Side-chain substitutions in a nanobody against an MD-2-related protein

The target, an MD-2-related lipid-recognition domain-containing protein from Digenea: MLLPFVILTSLLSISLGQWMNPLYMDCGSKTGKVNSLEVVPCEGPSCTLHRGKNSTIKLGFQSNVFVQAGSVAVHGVIAHVPVPFSLDNSHICDFLTPSCPIQPNQLYMYTFSLLVHSSYPPIRLDIRWELRDDSGSDIACVQFPAQIHD

The starting nanobody (VHH): QVQLVESGGGLVQAGGSLRLSCAASESISRFYLMGWFRQAPGPEREFVATIIIGSGKTYYRNSVKGRFTISRDNAKNTVYLQMNNMKPEDTAVYYCAAIEDDNATDFELVAYWGQGTQVTVSS

Computed backbone of the complex, before any changes:
Amino acid sequence: MLLPFVILTSLLSISLGQWMNPLYMDCGSKTGKVNSLEVVPCEGPSCTLHRGKNSTIKLGFQSNVFVQAGSVAVHGVIAHVPVPFSLDNSHICDFLTPSCPIQPNQLYMYTFSLLVHSSYPPIRLDIRWELRDDSGSDIACVQFPAQIHD
Amino acid sequence: QVQLVESGGGLVQAGGSLRLSCAASESISRFYLMGWFRQAPGPEREFVATIIIGSGKTYYRNSVKGRFTISRDNAKNTVYLQMNNMKPEDTAVYYCAAIEDDNATDFELVAYWGQGTQVTVSS
């Protein structure tokens, strides 16, 4: 009896301290829709991304179309100019729960852990994260404010 | 209005060097950050190198680290990009940018852009 209660209390504390929803906008989801966005760590109205640390993106979405593989694109939007961020792995299917292929009208969670390399300058920007279907159209497009710090 | 004027672009052989200059019409000490961006054939600009004007701290795209050096001369209101050991993939239009001091209550930054200077690296 005590062990299950203590375990539940610890899990609840971890959940409450680690996840925040940033303000975000839909930037042009066409063949699907965004259901949720969570970014960790995120400690204010815009998310601070610490250089040399991992930042985790959890993007809940649904697709209107079958997607065999798709792709991911990420941009830092600086004063309205999108500047691409290179990902080590832009395959949706390597980060998806449940797994590919993506079935229409089913809920999926894309989870990606980005190491924010020390090469990034400390700057305020928007992050634009796009999940694209097999035709290159956006299944989900989110844009949220962030800042890169040491 | 702030104006940024790039110079020093041109044609260079692979392995060669170029030095870009960006002269600002006002004191660069008013900016938070200045830097160089480039646009290869294709739709989007990518950052190359940036410098925090106040501290002099520098940041580089991984593919140019060790080959490119950004620097500033506050007295001349100029930022430089020294590009060494150049490669064909460095071929692009290079743009100078200056970013105003961060306004924490506004999600939009104010940026000024130069007109760009072409850099071409031949094999």
């Amino acid at each position: 009896m005590l062990l299950p209660f203590v375990i539940l209390t610890s899990l609840l504390s971890i959940s409450l301290g680690q996840w925040m929803n940033p303000l975000y906008m839909d930037c042009g989801s066409k063949t699907g829709k965004v259901n949720s966005l969570e970014v960790v760590p995120c400690e204010g109205p815009s998310c601070t991304l610490h250089r040399g640390k991992n930042s985790t993106i959890k993007l809940g979405f649904q697709s209107n179309v079958f997607v065999q593989a798709g792709s991911v694109a990420v941009h830092g939007v600086i004063a309205h100019v999108p500047v691409p961020f290179s990902l080590d792995n832009s395959h949706i299917c390597d980060f998806l729960t449940p797994s590919c292929p993506i079935q229409p009208n089913q809920l999926y969670m894309y989870t990606f852990s980005l190491l924010v390399h020390s090469s990034y300058p400390p700057i305020r920007l928007d992050i634009r994260w796009e999940l694209r279907d097999d035709s290159g159209s956006d299944i989900a497009c989110v844009q949220f404010p962030a800042q890169i710090h040491d | 209005q702030v104006q940024l004027v790039e110079s020093g672009g041109g044609l260079v052989q692979a392995g060669g060097s170029l030095r870009l200059s960006c002269a600002a019409s006002e004191s660069i000490s008013r900016f938070y950050l200045m830097g160089w961006f480039r646009q290869a054939p294709g739709p989007e600009r990518e950052f190359v190198a940036t410098i925090i004007i106040g501290s002099g701290k520098t940041y580089y795209r991984n593919s140019v680290k060790g080959r490119f050096t950004i620097s500033r001369d506050n007295a001349k209101n100029t930022v430089y990009l020294q590009m060494n050991n150049m490669k064909p993939e460095d071929t692009a239009v290079y743009y100078c940018a200056a970013i105003e001091d961060d306004n924490a209550t506004d999600f939009e930054l104010v940026a000024y852009w130069g007109q760009g200077t072409q850099v071409t690296v031949s094999s």

Residues are numbered sequentially along each chain, not by an antibody scheme. The site on the target includes strand residues His75, Ile78, Val81 to Pro84 and Arg124, with loop residues Arg51, Ser119 to Ile123 and Asp150. It offers mostly nonpolar surface, with a few charged groups. The nanobody meets it with all three CDRs and with framework residues such as Phe37, Phe47 and Trp113. All structures and outcomes here are model predictions, and experiments might show different effects on binding.

Each trial makes substitutions in the nanobody and is compared with the current lead, initially the starting design.

1. E108D + A111V alters CDR3, where Glu108 hydrogen-bonds to target His80 and Ala111 grazes target Ala79. The variant is less likely to bind, by the model, and has no reliable placement on the target. Aspartate keeps the charge but may be too short to reach His80; the bulkier valine could also contribute.

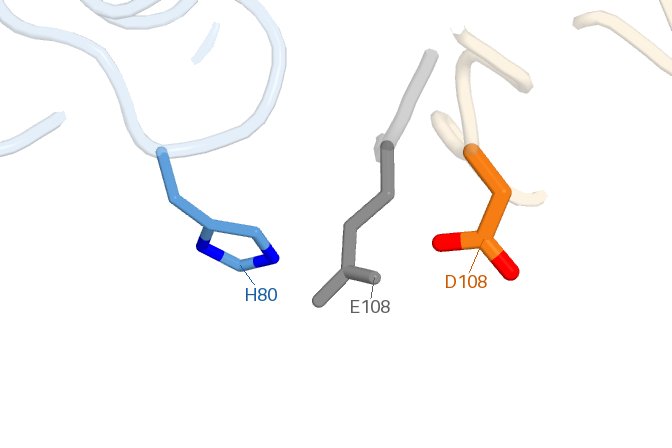
E108D near target His80, with the old side chain gray, the new one orange and target residues blue. Dashes in these pictures mark polar contacts in a single prediction; the text counts only contacts that most of the models share.

2. N103Y + L109A replaces two CDR3 residues: Asn103 lightly touches target Arg124, and Leu109 rests against target Ile123 and Arg124. The result is inferior by the score, and its position is uncertain. Trimming leucine to a methyl group plausibly costs nonpolar contact, although the added tyrosine ring may share responsibility.

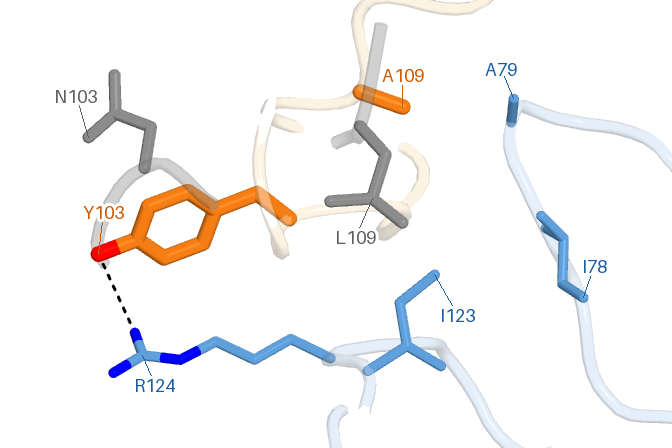
L109A and N103Y with target Ile78, Ala79, Ile123 and Arg124.

3. Y32F + F107H changes CDR1 Tyr32, which hydrogen-bonds to the backbone of target Pro122, and CDR3 Phe107, which brushes target Arg124. By the model, this pair is far less likely to bind, and no dependable complex emerges. Phenylalanine lacks the tyrosine hydroxyl and histidine makes position 107 more polar, but their effects cannot be separated.

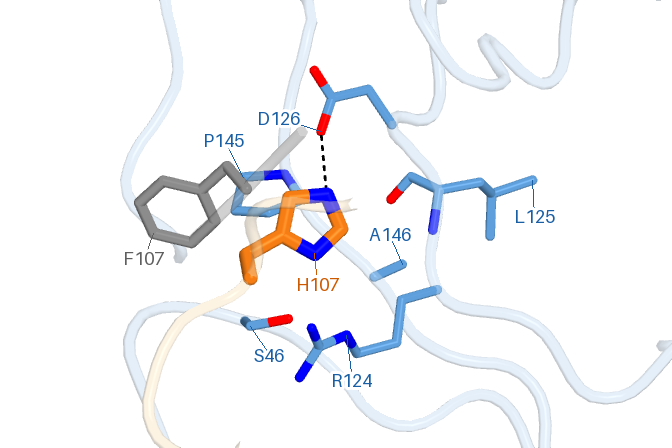
F107H with target residues including Arg124, Asp126 and Pro145.

4. E108G removes the CDR3 side chain that hydrogen-bonds to target His80. It is inferior by the score, with no clear binding position. Together with trial 1, this single substitution suggests that glutamate's reach is useful in the starting design, though glycine may also loosen the loop.

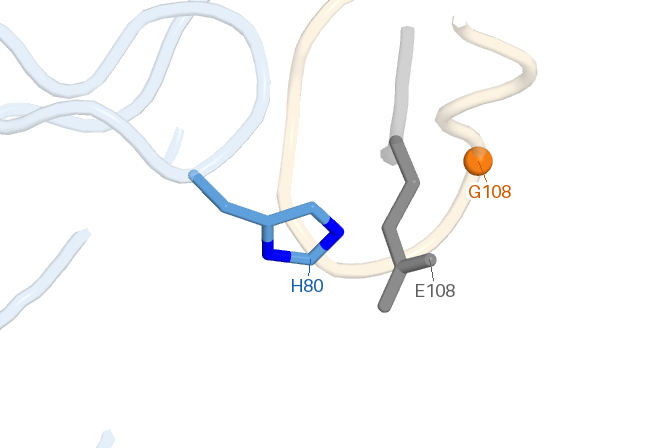
E108G beside target His80.

5. Y32D puts a short acidic side chain in place of the CDR1 tyrosine bonded to the target's Pro122 backbone. The variant is much less likely to bind, by the model, which cannot place it with confidence. Like phenylalanine in trial 3, aspartate has no hydroxyl to donate to a backbone carbonyl. It also gives up the ring, so either loss may matter.

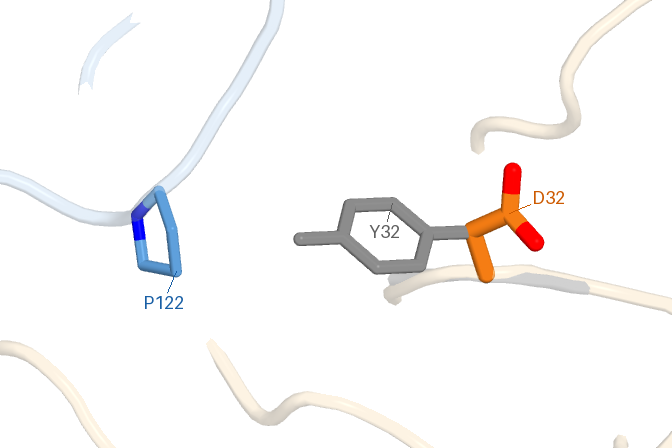
Y32D, laid onto the earlier design's pose, beside target Pro122.

6. L33A + F107W shrinks CDR1 Leu33, which lies against target Pro121, and enlarges Phe107, at the edge of target Arg124. The score rates the pair far inferior, and the docking is unresolved. Alanine may leave a gap beside the proline, or tryptophan may crowd CDR3.

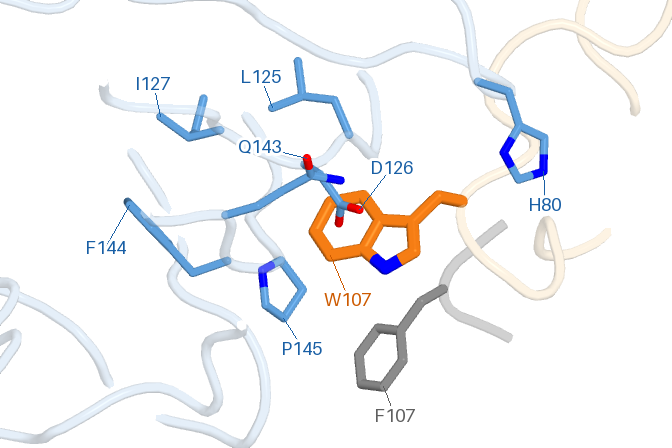
F107W, laid onto the earlier design's pose, with target residues including His80, Asp126 and Pro145.

7. F107P exchanges the CDR3 ring that brushes target Arg124 for proline. This design is more likely to bind, by the model, and becomes the current lead. Pro107 still only grazes Arg124, while the nanobody's Tyr59 gains a hydrogen bond to target Arg51. Proline restricts backbone rotation, so the benefit may come from a better-shaped loop rather than from direct contact.

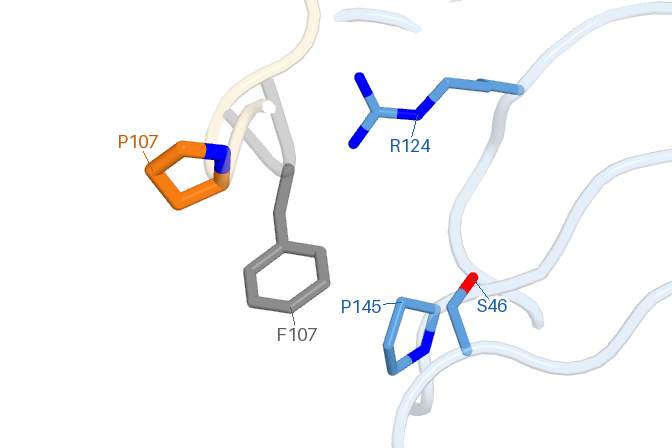
F107P with target Ser46, Arg124 and Pro145.

8. Y59N + A104D involves CDR2 and CDR3. Tyr59 hydrogen-bonds to target Arg51 and lies against Arg51, Pro121 and Pro122, whereas Ala104 just reaches target Arg124. The variant is far inferior by the score and finds no reliable orientation. Asparagine can form hydrogen bonds, but probably cannot replace a broad ring against two prolines. The new aspartate is a possible second cause.

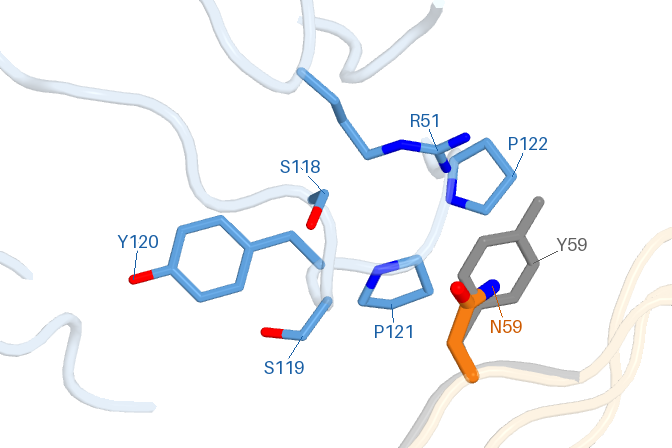
Y59N, laid onto the earlier design's pose, with target Arg51 and Ser118 to Pro122.

9. Y59V + L109I replaces the same tyrosine, between target Arg51 and the prolines, and Leu109, which now leans on target Arg124. Binding is much less likely, by the model, and the arrangement of the complex is unclear. Valine is nonpolar but short, suggesting that hydrophobicity alone is insufficient at 59. Isoleucine's branching near the backbone could also disturb CDR3.

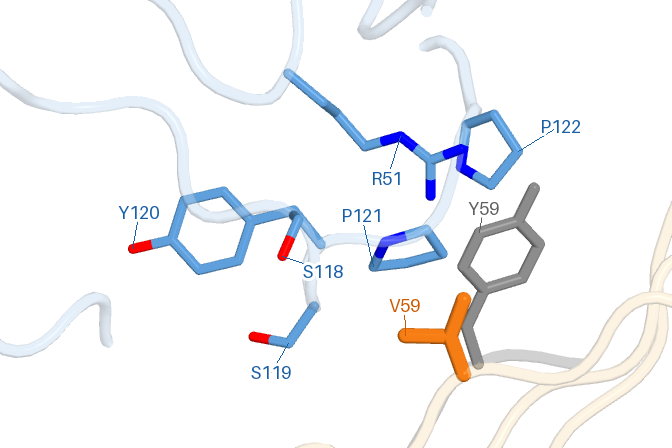
Y59V with target Arg51 and Ser118 to Pro122.

10. I99V removes one carbon from a CDR3 residue that sits against target Ile123. The variant is inferior by the score. Val99 retains only a faint contact with Ile123, which suggests that this position needs enough nonpolar bulk to reach the target.

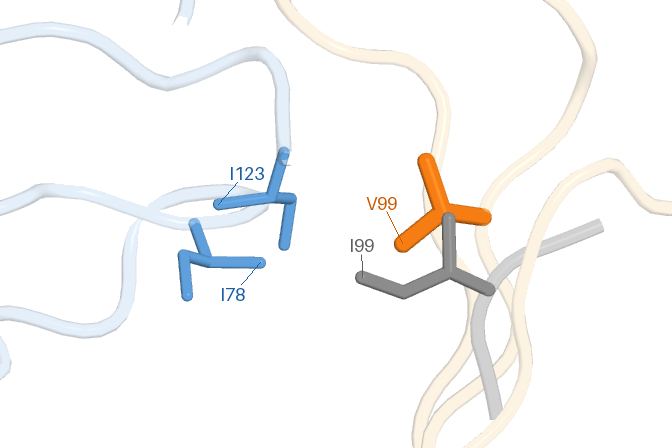
I99V with target Ile78 and Ile123.

11. Y32M + E108W replaces two hydrogen-bonding residues, Tyr32 at the target's Pro122 backbone and Glu108 at target His80. By the model, the pair is far less likely to bind, with no trustworthy placement. Larger nonpolar surfaces are probably poor substitutes for these polar contacts, consistent with the earlier trials at both positions.

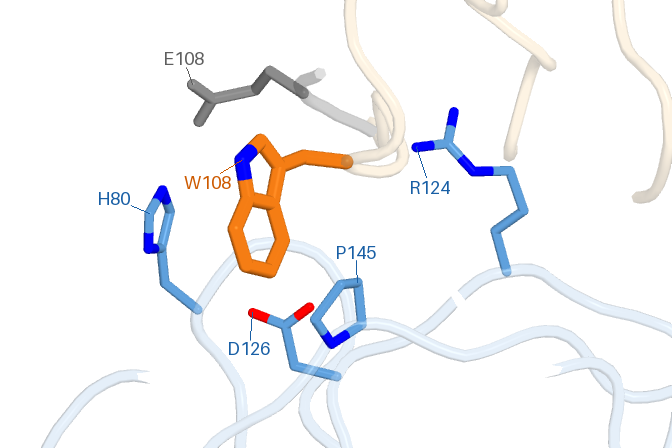
E108W, laid onto the earlier design's pose, with target His80, Arg124, Asp126 and Pro145.

12. L33V + N103D changes Leu33, now in light contact with target Pro121 and Pro122, and Asn103, which makes a backbone hydrogen bond with target Arg124. The outcome is far inferior by the score, and the binding position is undetermined. The contacts do not readily explain so large a drop from such modest changes.

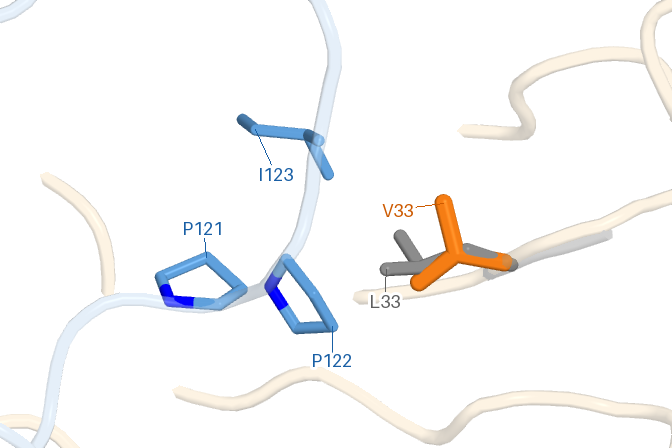
L33V, laid onto the earlier design's pose, with target Pro121, Pro122 and Ile123.

13. Y59F + A104D removes the hydroxyl from the ring that meets target Arg51, Pro121 and Pro122, and again replaces the alanine near target Arg124. The variant is about level by the score, so the current lead stays. Phe59 loses the hydrogen bond but keeps the packing and adds target Tyr120; Asp104 makes no persistent contact. The ring therefore seems more important than its hydroxyl. Because A104D is tolerated here, Y59N is the likelier cause of the drop in trial 8.

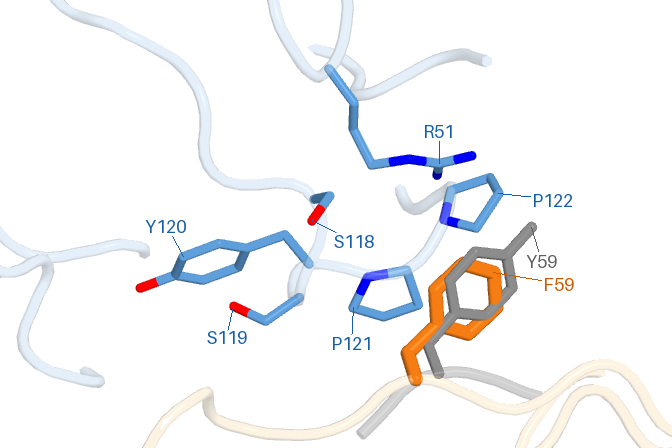
Y59F with target Arg51 and Ser118 to Pro122.

14. I99W + V110F introduces two aromatic residues into CDR3, where Ile99 contacts target Ile123 and Val110 has no lasting contact. The pair is superior by the score and becomes the current lead. Trp99 spans target Ile78 and Ile123 and hydrogen-bonds to the Arg124 backbone, while Phe110 lies against Arg124. Elsewhere, Leu33 settles against target Pro122 and Trp113 bonds to the target's Ile78 backbone. The Asp106 and Leu109 contacts with Arg124 disappear, as does the Glu108 bond to His80. The new contacts apparently outweigh these losses. A gain from bulk at 99 would fit trial 10, but neither substitution is tested alone.

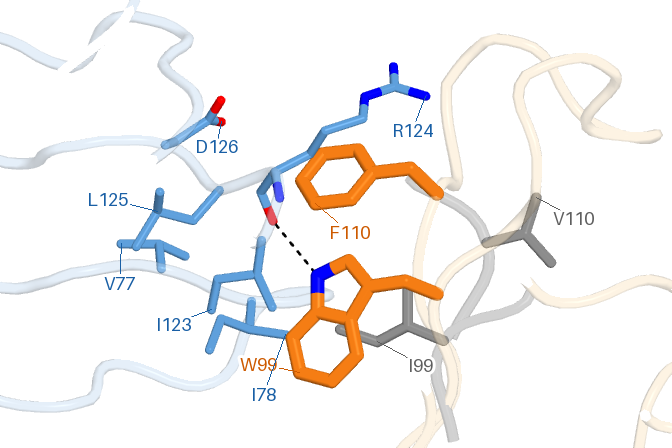
I99W and V110F with target Val77, Ile78 and Ile123 to Asp126.

15. Y59I + F110L makes two rings aliphatic: Tyr59, against target Arg51, Pro121 and Pro122, and Phe110, against target Arg124. This design is much less likely to bind, by the model, and lacks a convincing docked position. Flat rings suit both proline and arginine, so either loss could matter. Of the replacements at 59, only the aromatic one has been tolerated.

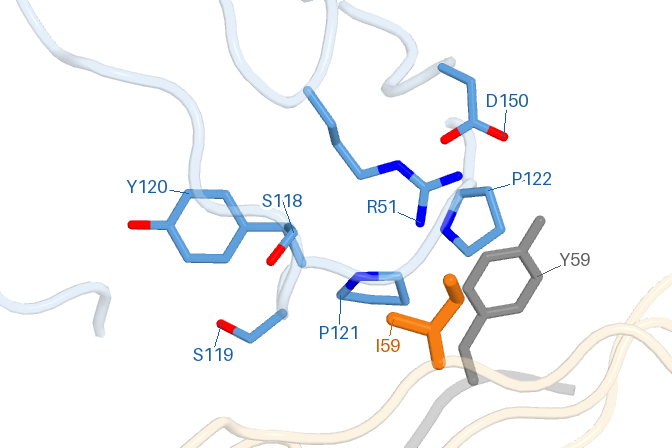
Y59I with target Arg51, Ser118 to Pro122 and Asp150.

16. D102P + F110V puts proline at CDR3 Asp102, which has no regular target partner, and restores valine in place of the ring on target Arg124. The score places the variant far below the current lead. Pro102 skims Arg124, Val110 makes no sustained contact, and Tyr32 loses its bond to target Pro122. This supports a role for Phe110, although proline may itself distort the loop.

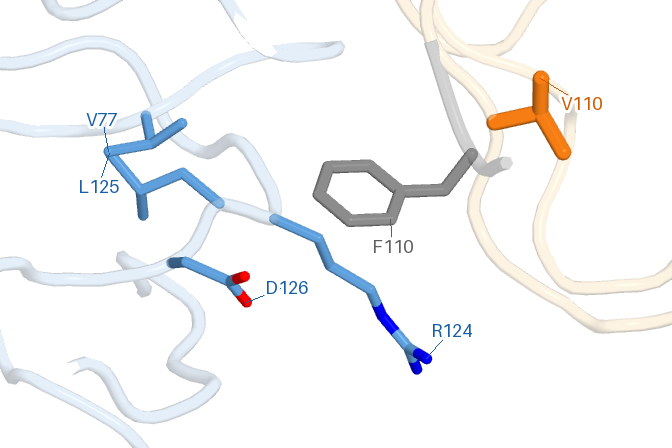
F110V with target Val77 and Arg124 to Asp126.

17. L33T + T105S changes CDR1 Leu33, now against target Pro122 and Ile123, and CDR3 Thr105, which makes no consistent contact. The design is more likely to bind, by the model, and is carried forward. Thr33 touches those two residues only lightly, Ser105 remains unengaged, and the Tyr32 bond to Pro122 is lost. The contacts do not explain the gain. They do suggest that this bond is dispensable here, and that its loss alone need not explain trial 16.

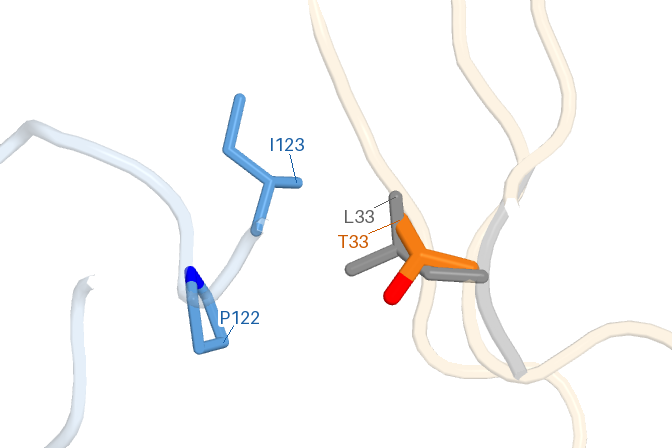
L33T with target Pro122 and Ile123.

18. W99D + E100Y replaces Trp99, which covers target Ile78 and Ile123 and bonds to the Arg124 backbone, and its CDR3 neighbor Glu100, which has no stable contact. The pair is far inferior by the score, and its placement is unreliable. Aspartate removes the indole and puts a charge beside two nonpolar side chains, a likely penalty, though Tyr100 may contribute.

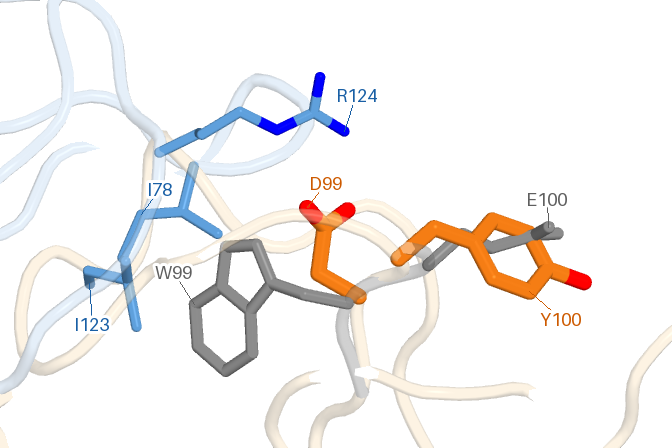
W99D and E100Y, laid onto the earlier design's pose, with target Ile78, Ile123 and Arg124.

The best design is that of trial 17, carrying L33T + I99W + T105S + F107P + V110F: QVQLVESGGGLVQAGGSLRLSCAASESISRFYTMGWFRQAPGPEREFVATIIIGSGKTYYRNSVKGRFTISRDNAKNTVYLQMNNMKPEDTAVYYCAAWEDDNASDPELFAYWGQGTQVTVSS

It is far more likely to bind than the starting design, by the model, although its predicted interface is only moderately confident.

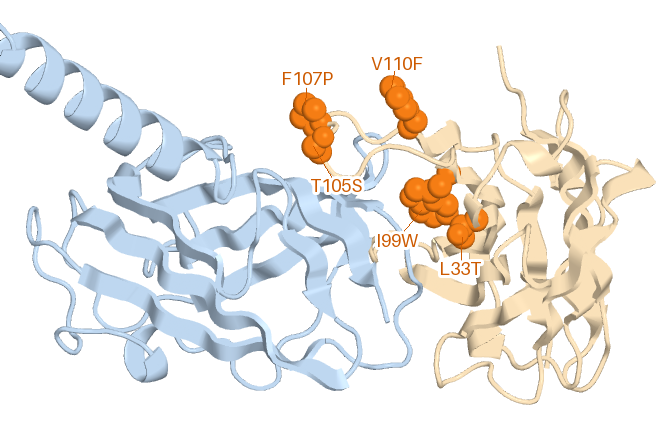
The whole final complex, with the target pale blue, the nanobody pale orange and side chains that differ from the start as orange spheres.

Against this target, the predictions favor aromatic side chains over the nonpolar patches. Nanobody position 59 suits tyrosine or phenylalanine against target Arg51, Pro121 and Pro122. Position 99 suits tryptophan, which covers target Ile78 and Ile123 and offers a hydrogen bond to the Arg124 backbone. Proline is favored at 107. Phenylalanine at 110 appears helpful, though it is never tested alone and is not among the final design's main contacts.

The rest of the modelled interface rests on residues that no trial varies. Nanobody Phe37, Arg45 and Trp113 cover target Ile78, Val81 and Val83, while Phe47 and Thr50 meet target Pro121. Glu44 hydrogen-bonds to target His75, and Lys57 forms a salt bridge with target Asp150.

The predictions argue against nonaromatic residues at 59, smaller or acidic residues at 99, and removing the ring at 110. They also favor retaining Tyr32 and Glu108: every variant replacing either fares worse, although those trials all precede the loss of their hydrogen bonds in later leads.